Scientist: The target is 4-oxalocrotonate tautomerase from Atopomonas hussainii.

Target sequence: MPLYNLACRTPLSATQRQSVATLITQAHCHVTTALPHYVNVVFSDNWALPAGIEVSILGGVRIGGTRTHAVVEKLKRALVAATAQGCGLTPAAVAISTVGMPAQWIIEGGEVMPEPGAEPGANHPQAQHQAQ

Starting binder sequence: SAEEFIKEFEKKLDDVIDEYEETVDEGDKPKVREVGRAIGKIKLSELRKLLKKNPEKLEEYMDRLVDFYAVTLEAIAEYIKEFKEAQ

This is the structural model for those sequences.
């Protein structure tokens, strides 16, 4: 399952963290058309971020198959927008980078994730997230 | 035993933390450990689910979980260095 690390200049409230995690999960599932699954969002605080940046996202995401460069760039924009919305920030205050992970490195519910685009049943009735 | 596999996995994650904290300045090592331990809890949870559902694949997939963790920690260490350069 994908892992998004949010490096925050200052601590987010519990409500903000829950909102951000929900919106990131929705953005991820919408853009990737993946089956609903847990998206892991991890927060850490007191980062010395570049001037003008309040939150920086580092995402570990599946690559290959239908997850082209264009899809990854669309995903990055959607994740920035989701984070900005949940934090009450402009998108310019949110930075992002992603690292690609082979599907075989991702275990979900005790099962190895299939290649992107090969998932059985493409409907996504809901998204979930884990609070830390 | 399951407990021995969990301890082996925890040691592998600790070794990754040790490796990548050496790539940052002394004052930043606690941040690498803090983030590494938070992510490690998530990866340990994934290992426990694997152990329950597909124990015959444990050794193969343990290495893949460690690989994910290592790439993630490498990127975290690079983030720390990039942010200091941007100061």
């Amino acid at each position: 399952m994908p892992l998004y690390n949010l490096a925050c200049r200052t601590p987010l409230s519990a409500t903000q963290r829950q909102s951000v995690a929900t919106l990131i999960t929705q953005a991820h599932c919408h853009v990737t058309t993946a089956l609903p699954h847990y998206v892991n969002v991890v927060f850490s605080d007191n980062w010395a971020l570049p001037a003008g940046i309040e939150v920086s996202i580092l995402g570990g995401v599946r690559i290959g198959g239908t997850r082209t460069h264009a899809v990854v760039e669309k995903l990055k924009r959607a994740l920035v927008a989701a984070t900005a919305q949940g934090c009450g920030l402009t998108p310019a205050a949110v930075a992002i980078s992603t690292v690609g992970m082979p599907a075989q490195w991702i275990i979900e519910g005790g099962e190895v994730m299939p290649e992107p685009g090969a998932e059985p049943g493409a409907n996504h009735p809901q998204a979930q997230h884990q609070a830390q | 035993s399951a407990e021995e596999f969990i301890k082996e996995f925890e040691k592998k994650l600790d070794d990754v933390i040790d490796e990548y904290e050496e790539t940052v300045d002394e004052g930043d090592k606690p941040k690498v450990r803090e983030v590494g331990r938070a992510i490690g809890k998530i990866k340990l949870s994934e290992l426990r689910k694997l152990l329950k559902k597909n124990p015959e694949k444990l050794e193969e997939y343990m290495d893949r979980l460690v690989d994910f963790y290592a790439v993630t920690l490498e990127a975290i260490a690079e983030y720390i260095k990039e942010f200091k350069e941007a100061q």

Colleague: All structures and outcomes here are computed predictions, and none has been measured.

Scientist: What happens with threonine 72 to methionine and phenylalanine 83 to tryptophan, both in the binder's third helix?

Colleague: The design ranks better and becomes the parent sequence. Met72 packs against target Leu58 and Met101, which threonine only grazed. Trp83 keeps phenylalanine's contacts with target Trp47, Leu49, Pro50 and Ser56, and adds Ala7. Either larger side chain may cover this mostly nonpolar surface better.

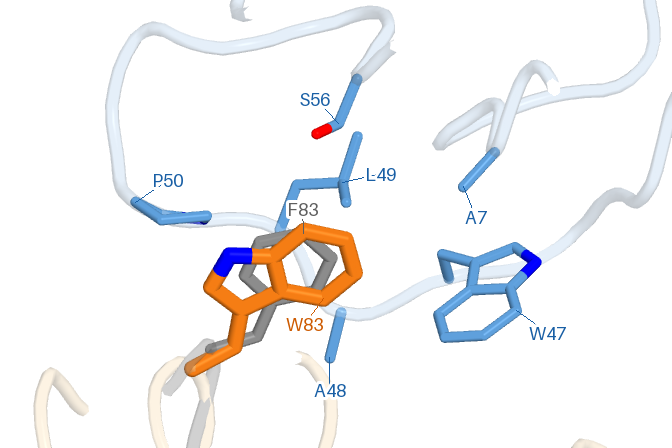
Phenylalanine 83 to tryptophan near target Ala7, Trp47 and Leu49, with the old side chain gray, the new orange and target residues blue. In every panel, a dashed line is a polar contact in that particular model; a bond that most other predictions lack is treated as absent in the text.

Scientist: And alanine 75 to glycine with tyrosine 79 to glutamine?

Colleague: The pair is predicted to be beneficial, and both carry forward. Gly75 nearly loses contact with target Leu58. Gln79 trades tyrosine's packing on target Leu58 and Ser97, and its hydrogen bond to Ser97, for a bond to Ser56. A flexible amide may suit these polar strand residues.

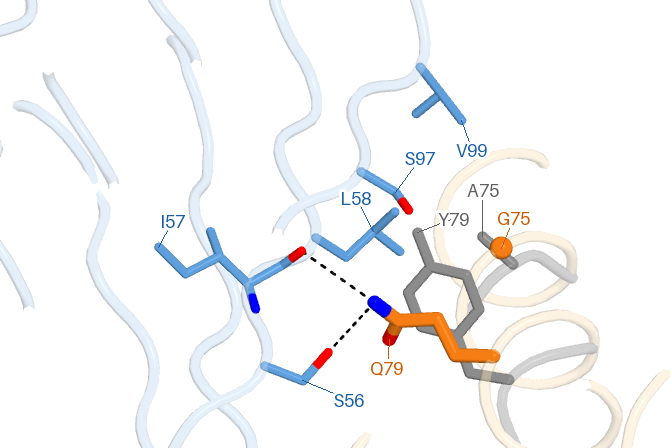
Tyrosine 79 to glutamine and alanine 75 to glycine near target Ser56, Leu58 and Ser97.

Scientist: What about asparagine 54 to methionine, in a loop, with isoleucine 76 to threonine?

Colleague: That ranks worse than the parent sequence. Met54 loses asparagine's hydrogen bond to the backbone of target Gly110, and the smaller Thr76 pulls back from target Asn5 and Leu58. Either loss could be responsible.

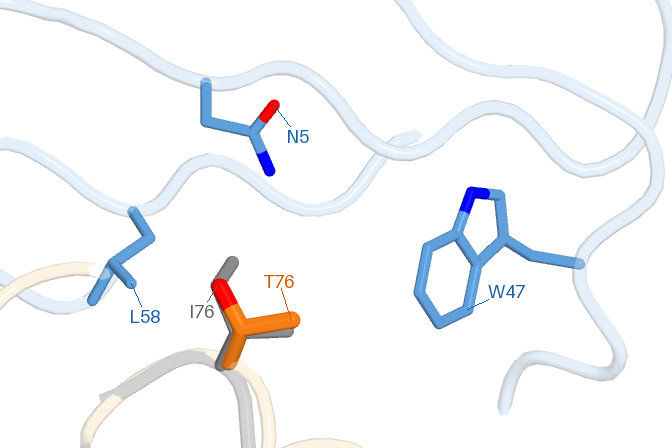
Isoleucine 76 to threonine near target Asn5, Trp47 and Leu58.

Scientist: Isoleucine 39 to valine, in the second helix, with methionine 72 to serine?

Colleague: The design ranks lower. Val39 still rests on target Leu3, but Ser72 hardly reaches target Leu58 and Met101, so methionine's lost packing is the likelier cause.

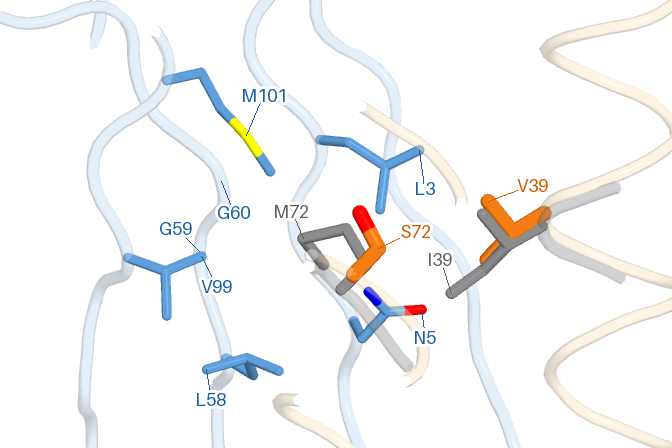
Methionine 72 to serine and isoleucine 39 to valine near target Leu3, Leu58 and Met101.

Scientist: How do leucine 50 to valine and isoleucine 76 to leucine fare?

Colleague: They are predicted to stabilize the complex, and both join the parent sequence. Val50 packs on target Gly110, which leucine only brushed. Leu76 shifts from target Asn5 and Leu58 to Trp47, while the binder's Gln79 gains a hydrogen bond to target Ser97. Other contacts disappear, so the source of the gain is unclear.

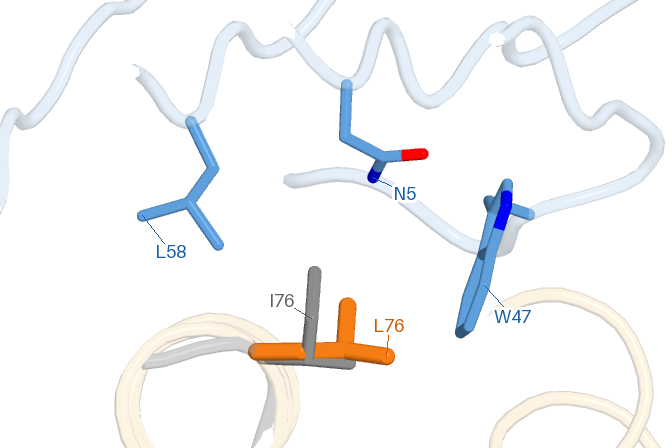
Isoleucine 76 to leucine near target Asn5, Trp47 and Leu58.

Scientist: Leucine 65 to asparagine with tryptophan 83 to alanine?

Colleague: That design ranks far worse. Polar Asn65 largely gives up leucine's packing on target Ile107, and Ala83 keeps only target Leu49 from tryptophan's broad patch. Both substitutions probably leave hydrophobic surface uncovered.

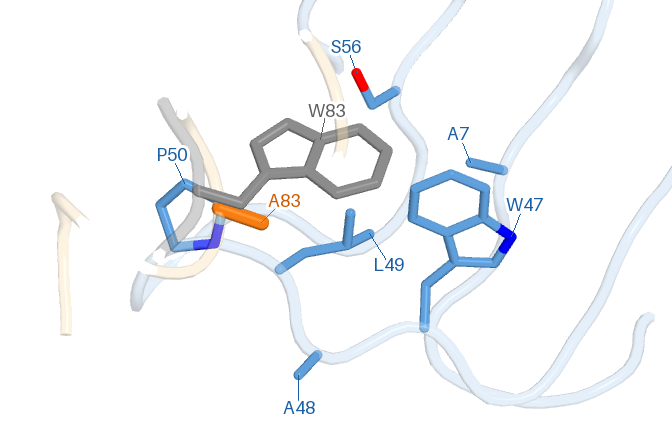
Tryptophan 83 to alanine near target Trp47, Leu49 and Pro50.

Scientist: Suppose we take lysine 31 to isoleucine and tyrosine 61 to lysine.

Colleague: They are predicted to be strongly deleterious. Ile31 still meets target Trp47 but loses Asn46 and the hydrogen bond to Asp45's backbone. Lys61 keeps target Ile107 but loses Val112, and its charge may suit those nonpolar residues poorly.

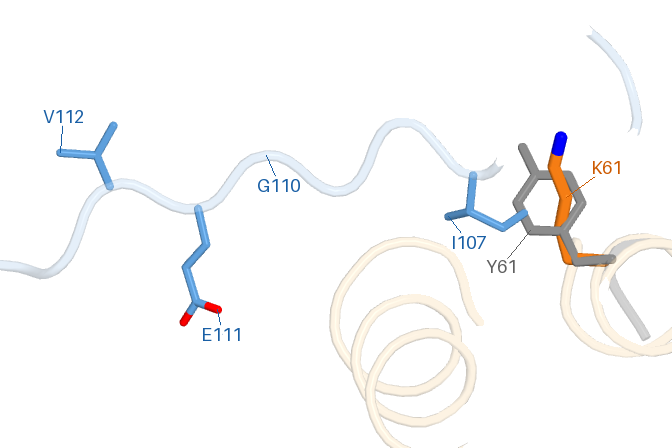
Tyrosine 61 to lysine near target Ile107 and Val112.

Scientist: And arginine 64 to isoleucine with tryptophan 83 to valine?

Colleague: The design ranks much lower. Ile64 packs on target Trp105 and Ile107 but loses arginine's hydrogen bond to the Gln104 backbone. Val83 no longer reaches target Ala7 or Ser56. As with alanine, a small residue here accompanies a large drop, suggesting that a broad ring matters.

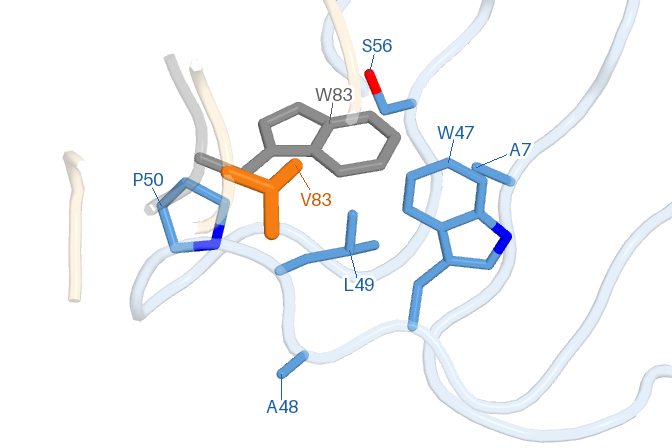
Tryptophan 83 to valine near target Ala7, Trp47 and Ser56.

Scientist: What comes of isoleucine 42 to aspartate and tyrosine 61 to leucine?

Colleague: The result is inferior by the score. Asp42 gains a hydrogen bond to target Asn40 but abandons Leu3, and Leu61 only skims target Ile107 and Val112. The new bond apparently cannot repay the lost packing.

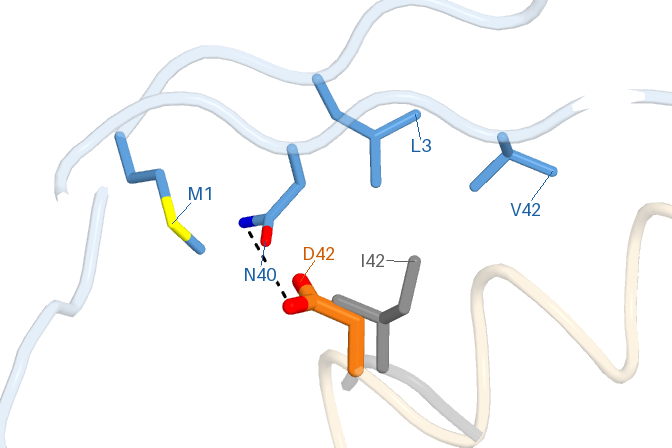
Isoleucine 42 to aspartate near target Leu3 and Asn40.

Scientist: Lysine 49 to alanine with valine 50 to isoleucine?

Colleague: These are predicted to be neutral, so the parent sequence stays. Ala49 still touches target Gly109, suggesting lysine's length is dispensable. Ile50 keeps target Gly110 and adds Ile107, without evident benefit.

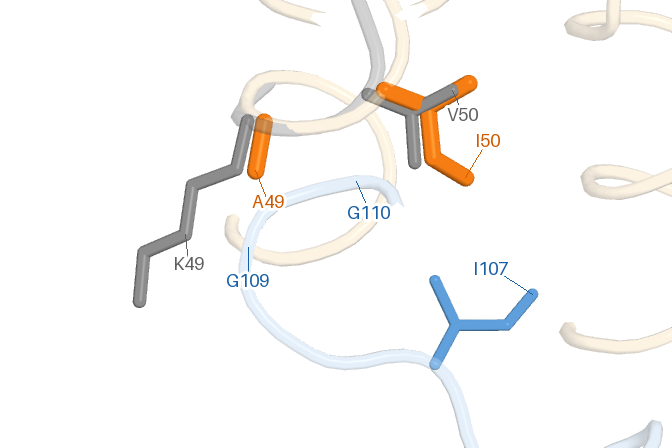
Lysine 49 to alanine and valine 50 to isoleucine near target Ile107, Gly109 and Gly110.

Scientist: How about isoleucine 39 to threonine and methionine 72 to phenylalanine?

Colleague: The design ranks about the same. Thr39 retains target Leu3. Phe72 covers target Leu58, Gly59 and Gly60, as methionine does in the parent sequence, and adds Leu3 and Asn5. However, the binder's Ile42 loses target Leu3 and Gln79 loses its bond to target Ser97, perhaps cancelling any gain.

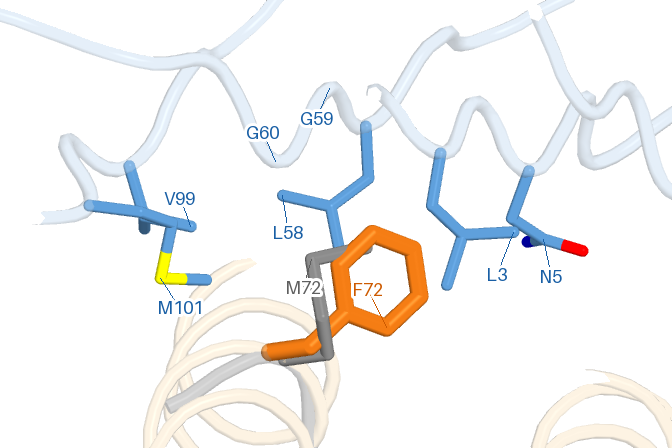
Methionine 72 to phenylalanine near target Leu3, Asn5 and Leu58.

Scientist: Glutamate 46 to arginine with glutamine 87 to methionine?

Colleague: They are predicted to destabilize the complex. Arg46 reverses the charge, touches target Met1 and moves its hydrogen bond from the target backbone at Gly109 to Ile107. At the binder's end, Met87 merely packs on target Ala48, whose backbone glutamine bonded. The original polar pairings may fit better.

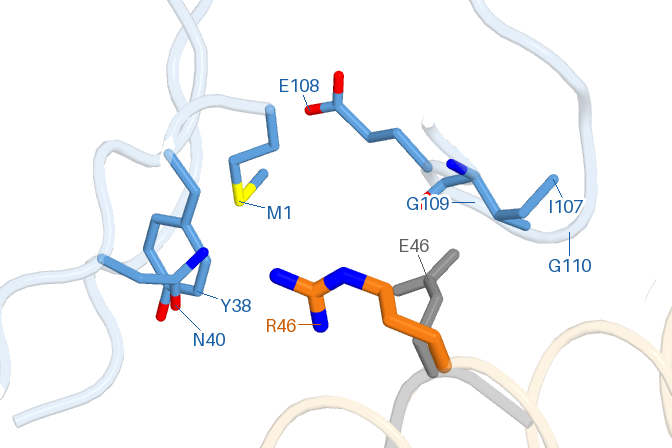
Glutamate 46 to arginine near target Met1, Ile107 and Gly109.

Scientist: And valine 50 to aspartate with phenylalanine 68 to tryptophan?

Colleague: The ranking is essentially unchanged. Asp50 leaves target Gly110, while Trp68 keeps target Leu3 and Met101 and exchanges Ile106 for Trp105. The binder loses its bond from Asn54 to target Gly110 but gains others to target Met1 and Asn40, which may compensate.

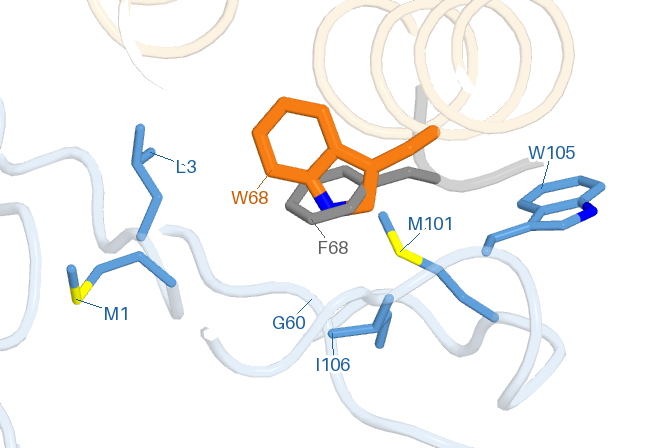
Phenylalanine 68 to tryptophan near target Leu3, Met101 and Trp105.

Scientist: What about arginine 64 to histidine and tryptophan 83 to phenylalanine?

Colleague: That ranks level with the parent sequence. His64 still packs on target Gln104 and Trp105, without arginine's hydrogen bond, and Phe83 keeps tryptophan's whole patch except target Ala7. Either aromatic ring seems sufficient at 83, hinting that Met72 supplied the earlier gain.

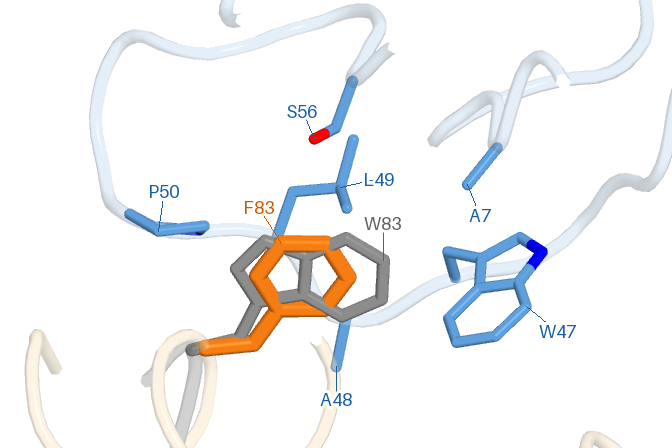
Tryptophan 83 to phenylalanine near target Ala7, Trp47 and Pro50.

Scientist: Aspartate 67 to asparagine with isoleucine 80 to valine?

Colleague: Together they are predicted to be neutral. Asn67 still lies against target Trp105, and Val80 against target Trp47. Neither the charge nor the extra methyl group appears necessary.

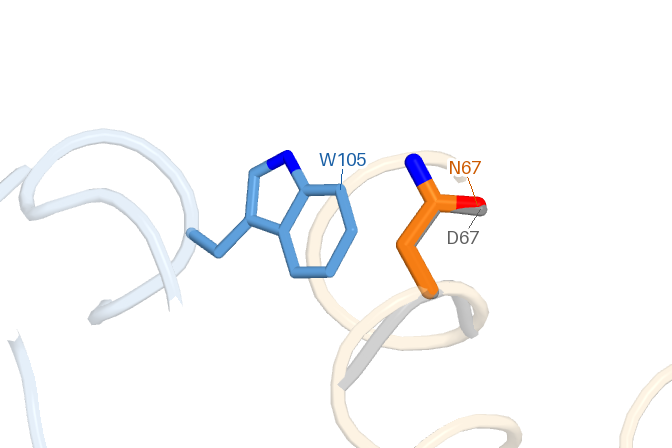
Aspartate 67 to asparagine beside target Trp105.

Scientist: And leucine 76 to asparagine, again with isoleucine 80 to valine?

Colleague: The design ranks no higher or lower. Asn76 largely lets go of target Trp47, while Val80 stays on it. A polar residue thus seems tolerated at 76, so the earlier drop with threonine may owe more to losing the binder's Asn54.

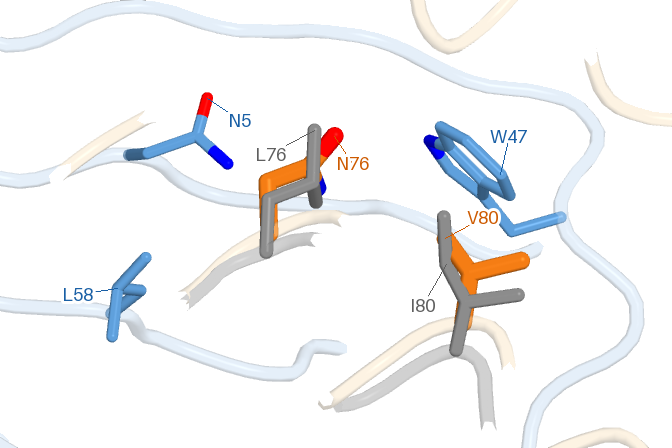
Leucine 76 to asparagine and isoleucine 80 to valine near target Asn5, Trp47 and Leu58.

Scientist: Glutamate 34 to methionine with glycine 75 to leucine?

Colleague: The pair is comparable by the score. Met34, like glutamate, scarcely meets target Ser44. Leu75 adds packing on target Leu58 and Val99, but the binder's Lys31 and Gln79 lose hydrogen bonds to target Asp45 and Ser56, possibly offsetting it.

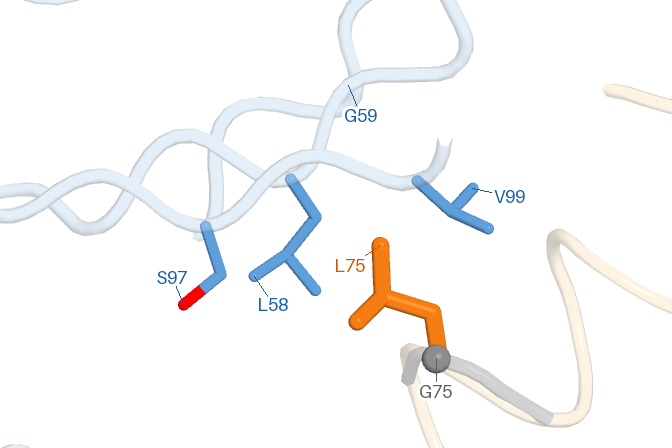
Glycine 75 to leucine near target Leu58 and Val99.

Scientist: Which design ranks highest overall?

Colleague: The one carrying Val50, Met72, Gly75, Leu76, Gln79 and Trp83. It ranks far better than the start, with a confidently predicted interface.

Its sequence: SAEEFIKEFEKKLDDVIDEYEETVDEGDKPKVREVGRAIGKIKLSELRKVLKKNPEKLEEYMDRLVDFYAVMLEGLAEQIKEWKEAQ

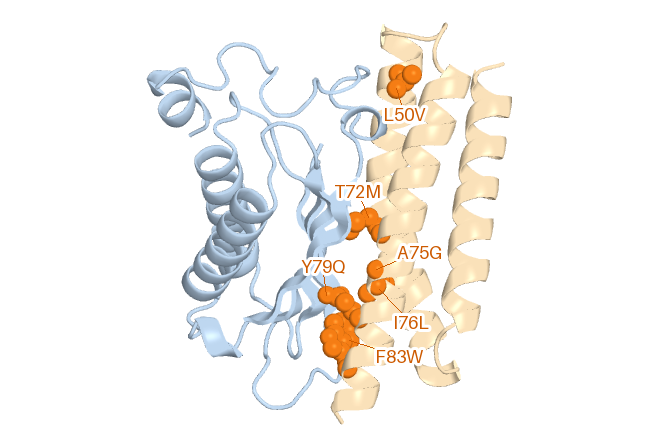
The final complex, with the target pale blue, the binder pale orange and side chains that differ from the start as orange spheres.

Scientist: What does this target want from a binder?

Colleague: Substitutions came in pairs, so individual roles are inferred. The predictions favor an aromatic ring at binder position 83 against target Trp47, Leu49 and Pro50, and a large hydrophobic residue at 72 over target Leu58. They favor keeping the binder's Tyr61 and Leu65 on target Ile107, and its Ile42 and an aromatic at 68 by target Leu3.

Among polar residues, they favor the binder's Gln79 beside target Ser56 and Ser97, with Lys31, Glu46, Asn54 and Gln87 bonding to the target's backbone. Binder positions 49, 50, 67, 75, 76 and 80 look more forgiving. The predictions argue against small side chains at 72 or 83, and against charged or polar replacements at 42, 61 or 65.